# Antibody variants against a Methanobrevibacter cofactor biosynthesis domain

An arginine next to the N-terminus stood out in a site otherwise rich in acidic side chains. It belonged to the target, a dinitrogenase iron-molybdenum cofactor biosynthesis domain-containing protein from Methanobrevibacter.

Target sequence: MRLAVASSDGKNVNLHFGKAKSIFIFDFDEEGNNKVFVEKRTVEFVLGQKHQWMKTLNTISDCDVVICVQAGFKSKFGIEESGLKLVEDEGPIDEVINRYIEHYKFMRNPL

Starting antibody Fv: VH: QVQLVQSGAEVKKPGSSVKVSCKASGGTFSSKIMHWVRQAPGQGLEWIGRIILLLGTANYNQKFKGRATITADKSTSTAYMELSSLRSEDTAVYYCARRSSPFSRLFAYWGQGTLVTVSS VL: QIQLTQSPSSLSASVGDRVTITCSASSSVFTLYWYQQKPGKAPKAWIYYTSNLASGVPSRFSGSGSGTDYTLTISSLQPEDFATYYCQQDFHLPYTFGGGTKVEIK

Predicted structure:
Amino acid sequence: MRLAVASSDGKNVNLHFGKAKSIFIFDFDEEGNNKVFVEKRTVEFVLGQKHQWMKTLNTISDCDVVICVQAGFKSKFGIEESGLKLVEDEGPIDEVINRYIEHYKFMRNPL
Amino acid sequence: QVQLVQSGAEVKKPGSSVKVSCKASGGTFSSKIMHWVRQAPGQGLEWIGRIILLLGTANYNQKFKGRATITADKSTSTAYMELSSLRSEDTAVYYCARRSSPFSRLFAYWGQGTLVTVSS
Amino acid sequence: QIQLTQSPSSLSASVGDRVTITCSASSSVFTLYWYQQKPGKAPKAWIYYTSNLASGVPSRFSGSGSGTDYTLTISSLQPEDFATYYCQQDFHLPYTFGGGTKVEIK
Repeated sequence: MRLAVASSDGKNVNLHFGKAKSIFIFDFDEEGNNKVFVEKRTVEFVLGQKHQWMKTLNTISDCDVVICVQAGFKSKFGIEESGLKLVEDEGPIDEVINRYIEHYKFMRNPL
Repeated sequence: QVQLVQSGAEVKKPGSSVKVSCKASGGTFSSKIMHWVRQAPGQGLEWIGRIILLLGTANYNQKFKGRATITADKSTSTAYMELSSLRSEDTAVYYCARRSSPFSRLFAYWGQGTLVTVSS
Repeated sequence: QIQLTQSPSSLSASVGDRVTITCSASSSVFTLYWYQQKPGKAPKAWIYYTSNLASGVPSRFSGSGSGTDYTLTISSLQPEDFATYYCQQDFHLPYTFGGGTKVEIK
């Protein structure tokens, strides 16, 4: 499972999807037990161009989940249509990821 | 369940271009990303690139950047891979492929392959 | 890009033999994938996330490894296991495949 995290500093989830210039990539095993940091990716902002969210989405098209503070209506639709799961959350990356991973584990093994 | 059907075999001269099609059908649960992989005779597999069908935007293996063009027609669920400036080493079977689910990351669905032969 | 080196490139074994195929990565890849390919056919998904069998894969197959060193093992070789096996990584783009290991039945 590959997670894309919209972060300006690699410490906090603090960016909106359509304005995220940097994305931090993490991999988890199938069980959600082991994490590895893969890389930081830069999304090039082009002055005067529209549809910056499409550039962000193309940058993370190998990912399974994207975590950002917020995504606009069009980008939510594009994310879902591309087969990615959108998670809107914020705060320290480790805490945010742990919340999602606990949710992921629960969905695989409901009570 | 996803089924991928590719266009037929082609014979091309060096310096020309080829465009291979891949039509997807079926399946209620699959990624909307199409990948292209080739295999030269008696050789291993080589990833060419991928396209997000919704966006029509593609990413390429740097080896093919400038020669490969991947496009899609969302209304027909068909992806295309065009390779220009063909050389004899481009002789290969070209496959389209898709993942079975977002979380397995496994290429579970493959087209039947399209043989492209480049000869003078 | 991450280079995957498979060993051996080919092998011959008898029905019932234990067969081990190795895949060595030029740098750590976190996990690995395996595909089976028979002559004239597209590759088939075989093993994902290093050790998980794809749907319909017999339990005589197993995968293991970590970091740079991974293996596919067939505990008791059967005639239908004649094929070429490829490893694949998706840790860093571009995705890369091993050169293949051809398994022949004696």

All structures and binding effects were computed with a model rather than measured. The prefixes H: and L: mark the binder's heavy and light chains, unprefixed residues are the target's, and numbering is sequential along each chain. Each variant was built on and compared with the reference, the best design up to that point.

## L:Asn52Lys

The binder was altered by L:Asn52Lys in CDR-L2, where the asparagine had hydrogen-bonded to Glu30. Its predicted grip on the target was thereby tightened. The lysine formed salt bridges with Glu30 and Glu31, suggesting that a long, positive side chain suited this acidic loop. The heavy chain also gained contacts with Asn58, Ser61 and Asp62. This variant became the reference.

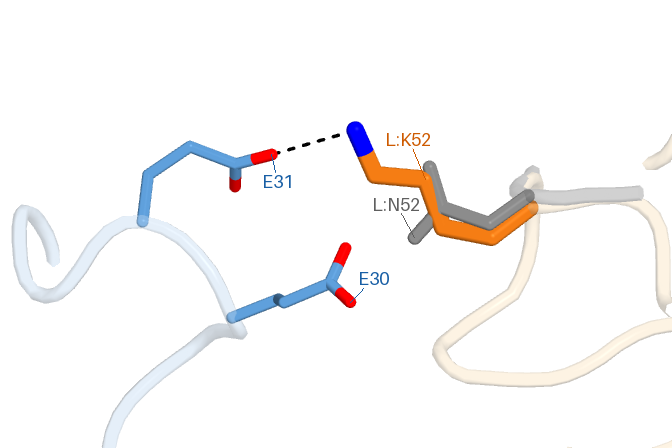
L:Asn52Lys is shown beside Glu30 and Glu31, with the old side chain gray, the new one orange and target residues blue. Each close-up shows one of several predicted models, with close polar atoms joined by dashes; the text counts only contacts that most of the models share.

## H:Arg50Met

H:Arg50 in CDR-H2 lay against Ser61 and Asp62, making a hydrogen bond to the first and a salt bridge to the second. The binder with H:Arg50Met was a stronger predicted hit than the reference. Methionine kept the packing without either polar bond, and L:Leu93 now reached Asp62 too. Burying the arginine's charge may have cost more than its bonds repaid. The substitution was carried forward.

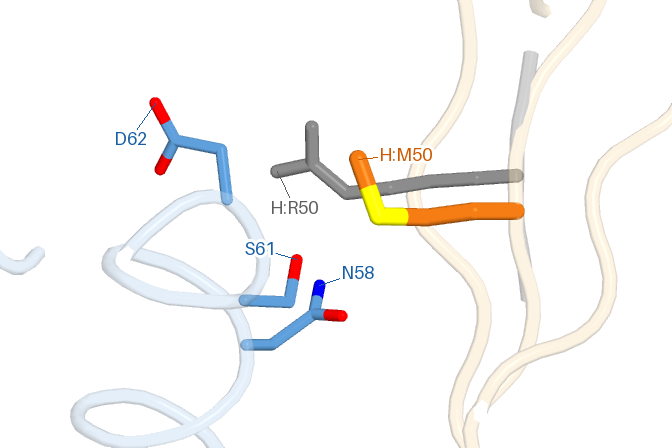
H:Arg50Met is shown with Asn58, Ser61 and Asp62.

## H:Arg99Gln

H:Arg99 in CDR-H3 only grazed Asp62 and Asp64 in the reference. With H:Arg99Gln, the binder was predicted to grip far worse. Glutamine made no stable target contact, and H:Arg105 lost its hydrogen bond to the Asp62 backbone. Charges attract without close packing, so H:Arg99 had probably helped to balance this acidic loop. The arginine stayed.

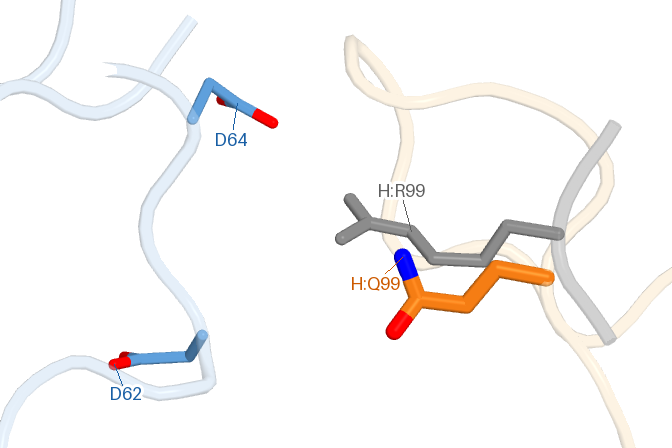
H:Arg99Gln is shown near Asp62 and Asp64.

## L:Leu93Ile

L:Leu93Ile altered a CDR-L3 residue that rested on Asp62. The modelled grip was thereby loosened. Isoleucine still rested on Asp62, so the contacts did not explain the loss, although branching nearer the backbone may have fitted less comfortably. Leucine was retained.

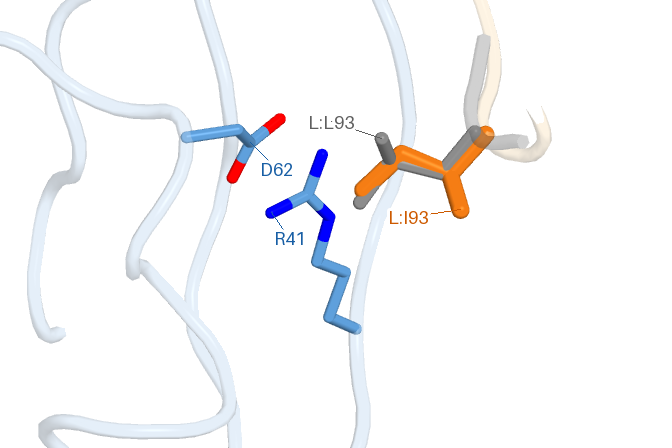
L:Leu93Ile is shown with Arg41 and Asp62.

## H:Ser30His

H:Ser30 in CDR-H1 had no consistent partner on the target. The binder with H:Ser30His was computed to be a hit comparable to the reference. Histidine just brushed Gly83, and elsewhere L:Tyr48 gained a hydrogen bond to Glu30. The position seemed too peripheral for the ring to matter, and the reference stood.

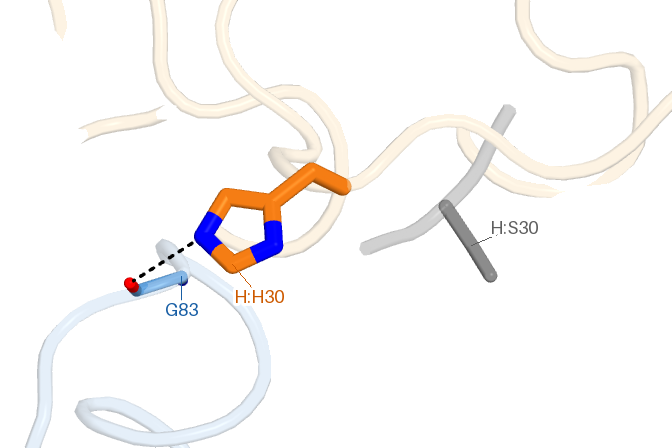
H:Ser30His is shown near Gly83, with the old binder laid onto the new pose.

## H:Ser31Gln

The neighbouring H:Ser31 also lacked a lasting target contact. With H:Ser31Gln, the binder was expected to grip about the same. The longer side chain found no partner either, which probably explained the unchanged result. Meanwhile H:Leu55 shifted from Gly78 to Trp53 and Leu57. The substitution was not kept.

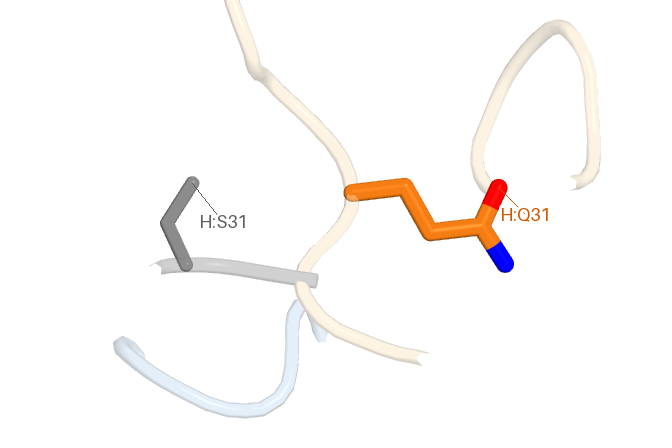
H:Ser31Gln is shown with the old binder laid onto the new pose and no target residue close enough to draw.

## L:Asp90Tyr

The binder was altered by L:Asp90Tyr in CDR-L3, at a residue whose backbone hydrogen-bonded to Arg2, the site's distinctive arginine. Its predicted grip was greatly loosened. The backbone bond survived and H:Leu55 traded Gly78 for Leu57, so the contacts offered no clear cause. Aspartate may have offset nearby positive charge or supported a loop shape that a bulky ring disturbed. It was retained.

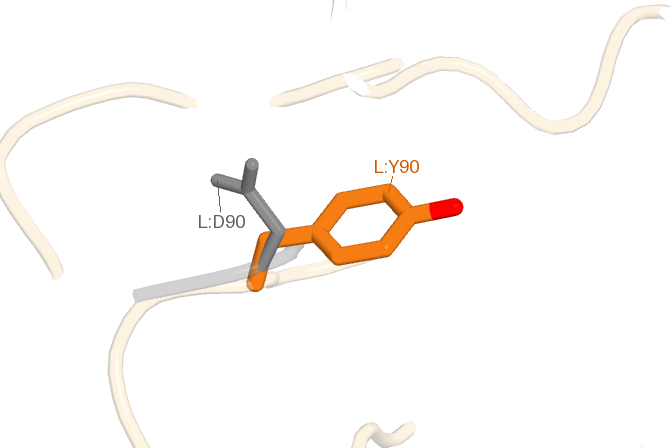
L:Asp90Tyr is shown with no target residue near enough to draw.

## L:Phe91Lys

L:Phe91 in CDR-L3 covered Val36 and Val38 on a target strand, while its backbone hydrogen-bonded to Arg2. The binder with L:Phe91Lys was a far weaker predicted hit than the reference. It could not be placed reliably on the target, leaving its contacts unknown. Lysine was presumably a poor match for the valines and an unwelcome charge near Arg2. Phenylalanine stayed.

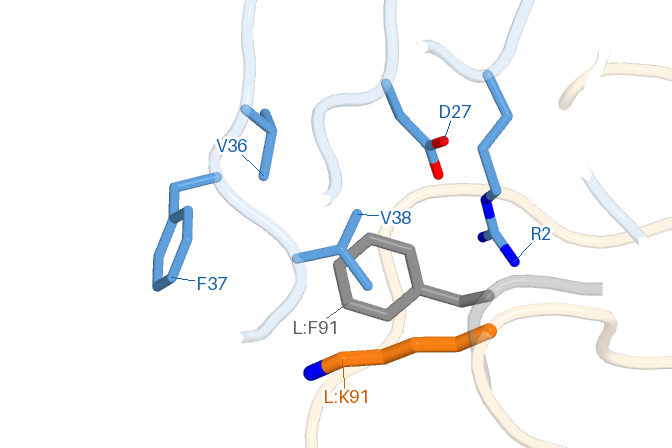
L:Phe91Lys is shown with Arg2, Asp27, Val36, Phe37 and Val38.

## H:Ser31Leu

H:Ser31Leu put a hydrophobic side chain in place of the CDR-H1 serine, which had no regular target partner. With it, the binder gripped about the same in the model. Leucine made no lasting contact, H:Leu55 moved from Gly78 to Leu57, and H:Phe103 left Tyr104. As with glutamine, the side chain apparently lay outside the working interface. The reference was unchanged.

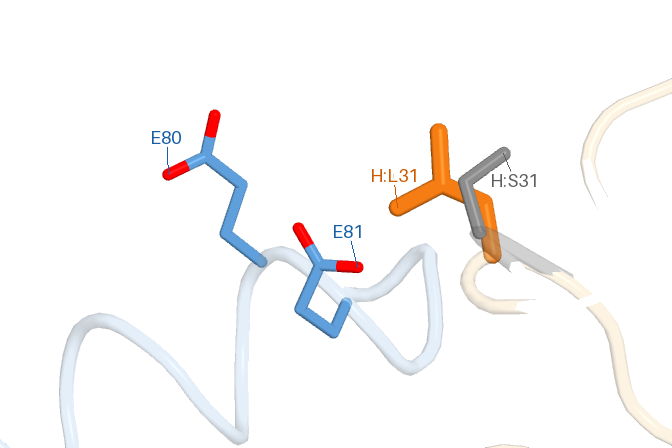
H:Ser31Leu is shown with Glu80 and Glu81.

## L:Phe30Tyr

L:Phe30Tyr added a hydroxyl to a CDR-L1 ring nestled against Asp27, Phe28, Asn34 and Val36. The computed grip was thereby loosened. Of those partners, tyrosine kept only Val36. The hydroxyl probably lacked room or a suitable partner and pushed the ring out of place. The variant was set aside.

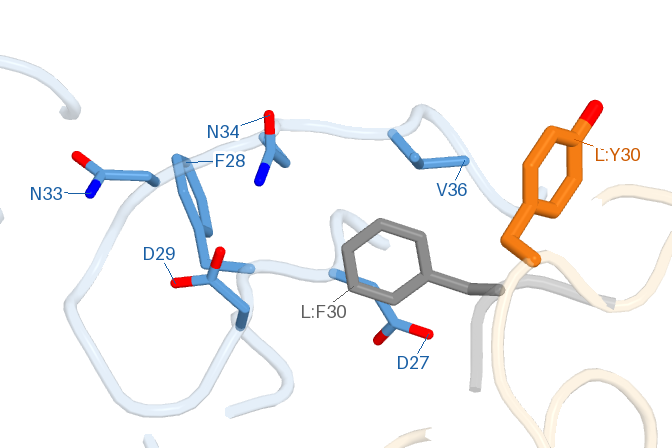
L:Phe30Tyr is shown with Asp27, Phe28, Asp29, Asn33, Asn34 and Val36.

## H:Thr57Ile

H:Thr57 in CDR-H2 leaned on Met54 in a target helix. The binder with H:Thr57Ile was modelled as a stronger hit than the reference. Isoleucine held on to Met54 and also packed against Asn58. It preserved threonine's branching while adding nonpolar surface, which likely covered the helix more fully. This variant became the reference.

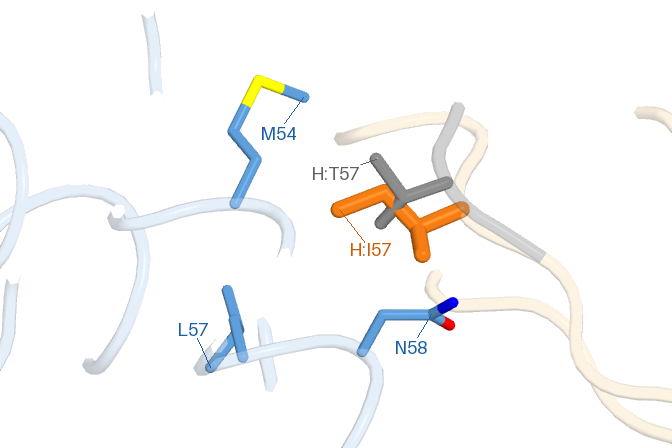
H:Thr57Ile is shown with Met54, Leu57 and Asn58.

## H:Phe103Val

H:Phe103 in CDR-H3 sat against Met1, Asp64 and Tyr104. With H:Phe103Val, the binder was predicted to grip about as well as before. Valine only skimmed Glu30 and Tyr104, so the contacts did not account for this tolerance. The ring may have contributed less than its packing suggested. The reference kept phenylalanine.

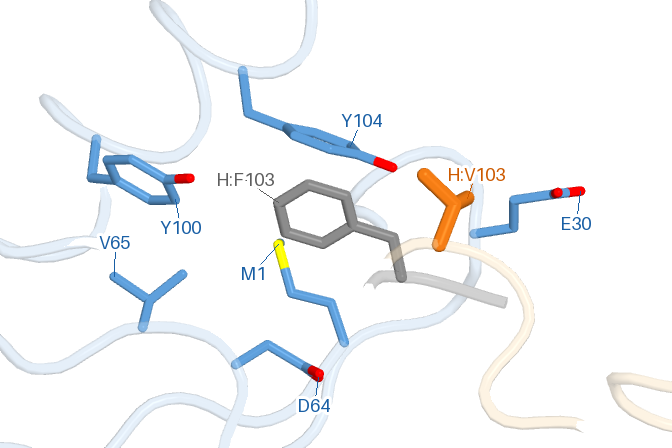
H:Phe103Val is shown with Met1, Glu30, Asp64, Val65, Tyr100 and Tyr104.

## L:Leu93Tyr

The binder was altered by L:Leu93Tyr, replacing the CDR-L3 leucine that lay on Asp62. Its expected grip was sharply loosened. Tyrosine touched Asp62 as well, so again the contacts left the loss unexplained. Together with isoleucine, it suggested a space fitted to leucine's shape and especially intolerant of extra bulk. Leucine stayed.

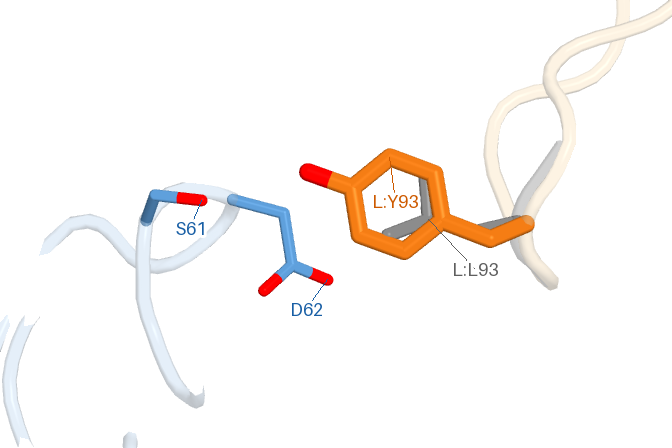
L:Leu93Tyr is shown with Ser61 and Asp62.

## H:Arg105Asp

H:Arg105 in CDR-H3 formed a salt bridge with Asp64 and a hydrogen bond to the Asp62 backbone, but lay close to the like charge of Arg2. The binder with H:Arg105Asp was a far weaker computed hit than the reference. No dependable bound structure emerged. Any attraction to Arg2 was probably outweighed by losing those bonds and placing an acid beside the target's aspartates. The substitution was dropped.

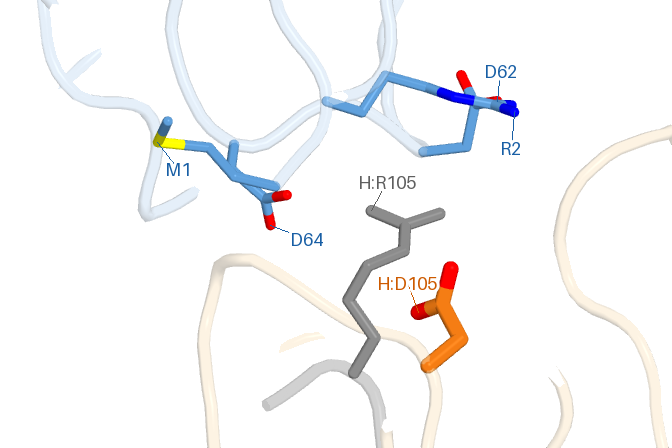
H:Arg105Asp is shown with Met1, Arg2, Asp62 and Asp64, with the variant laid onto the earlier design's pose.

## L:Tyr48Arg

L:Tyr48, a framework residue beside CDR-L2, made only glancing contact with Glu30. With L:Tyr48Arg, the binder was predicted to grip better. Arginine lay along Glu30 and formed a salt bridge with it, while H:Phe103 gained contact with Val65. As at L:Lys52, positive charge appeared to complement this acidic loop. The variant became the reference.

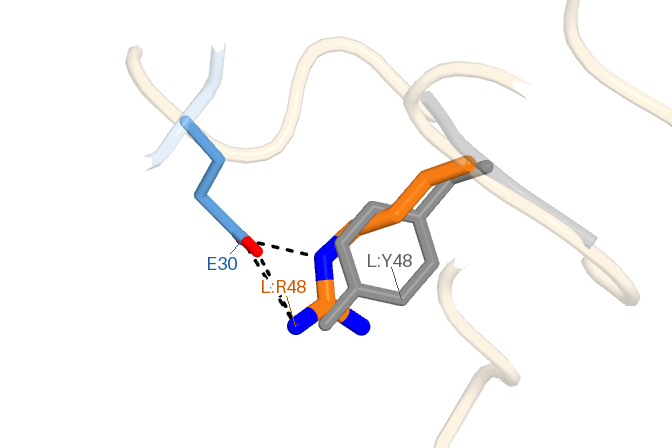
L:Tyr48Arg is shown beside Glu30.

## H:Pro102Arg

H:Pro102Arg altered a CDR-H3 proline that rested against Asp64. The modelled grip stayed much as it was. Arginine packed against Asp64 and Lys85 and hydrogen-bonded to the Gly83 backbone. H:Ile52 gained Leu57, while H:Lys32 lost Gly83. The added contacts may have been offset by the loss of proline's rigidity or by the nearby charge of Lys85. Proline was kept.

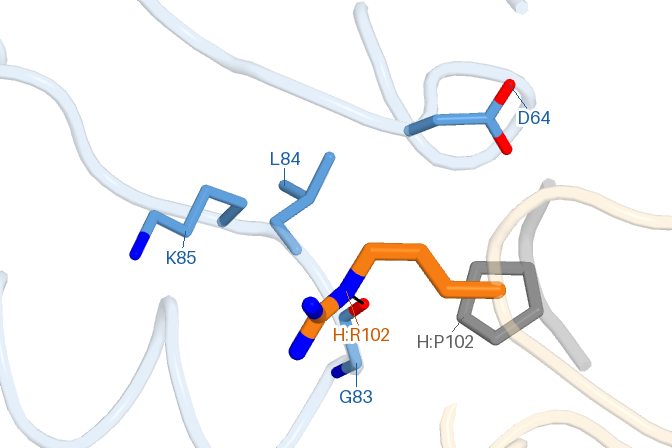
H:Pro102Arg is shown with Asp64, Gly83, Leu84 and Lys85.

## H:Ile33Tyr

H:Ile33 in CDR-H1 scarcely reached Ser61 and Ser82. The binder with H:Ile33Tyr was a weaker predicted hit than the reference. Tyrosine nevertheless pressed against Ser61 and hydrogen-bonded to its backbone. At Glu30, L:Arg48 lost its packing and L:Lys52 gained a salt bridge. These contacts gave no clear explanation, though the larger ring may have shifted how the binder sat. Isoleucine remained.

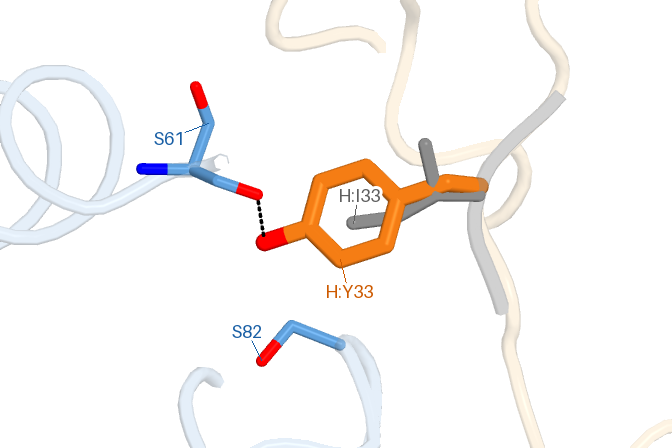
H:Ile33Tyr is shown with Ser61 and Ser82.

## L:Tyr49Arg

L:Tyr49 in CDR-L2 hydrogen-bonded to the Met1 backbone and lay across Asp29 and Glu30. With L:Tyr49Arg, the binder was expected to grip worse. Arginine kept only the Glu30 contact. L:Lys52 gained a salt bridge there, but packing was lost between L:Arg48 and Glu30, H:Met50 and Asp62, and H:Phe103 and Val65. Tyrosine's ring and hydrogen bond probably mattered more than another positive charge, and it was retained.

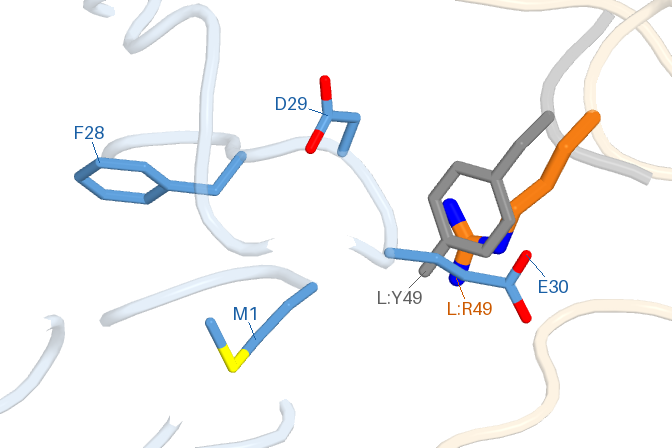
L:Tyr49Arg is shown with Met1, Phe28, Asp29 and Glu30.

## H:Arg50Met/H:Thr57Ile/L:Tyr48Arg/L:Asn52Lys

The highest-ranked design combined these four substitutions. It was predicted to bind far better than the starting Fv, and its interface was modelled with confidence.

Final sequence: VH: QVQLVQSGAEVKKPGSSVKVSCKASGGTFSSKIMHWVRQAPGQGLEWIGMIILLLGIANYNQKFKGRATITADKSTSTAYMELSSLRSEDTAVYYCARRSSPFSRLFAYWGQGTLVTVSS VL: QIQLTQSPSSLSASVGDRVTITCSASSSVFTLYWYQQKPGKAPKAWIRYTSKLASGVPSRFSGSGSGTDYTLTISSLQPEDFATYYCQQDFHLPYTFGGGTKVEIK

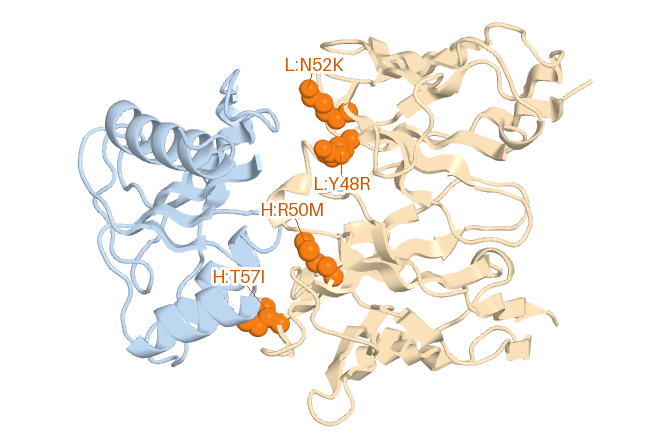
The whole final complex is shown with the target pale blue, the binder pale orange and the side chains that differ from the start as orange spheres.

## What the target wanted from a binder

The predictions favored positive side chains facing both acidic loops: L:Arg48 and L:Lys52 at Glu30 and Glu31, and H:Arg99 and H:Arg105 near Asp62 and Asp64. Placement mattered, however, since H:Met50 and L:Tyr49 were each preferred to arginine beside those same loops.

Around Arg2 and the nearby strands, they favored L:Asp90 and L:Phe91, whose backbones bonded to the arginine, with the nonpolar rings of L:Phe30 and L:Phe91 covering the Val36 region. Aliphatic side chains suited Met54, met by H:Ile57, and the flank of Asp62, met by L:Leu93. The substitutions tried at H:Ser30, H:Ser31, H:Pro102 and H:Phe103 made little computed difference.

The predictions argued against removing the charge of H:Arg99, reversing that of H:Arg105, making either of those light-chain phenylalanines more polar, reshaping L:Leu93, or introducing tyrosine at H:Ile33 or L:Asp90. Overall, they favored well-placed charge and closely fitting shape over simply adding contacts.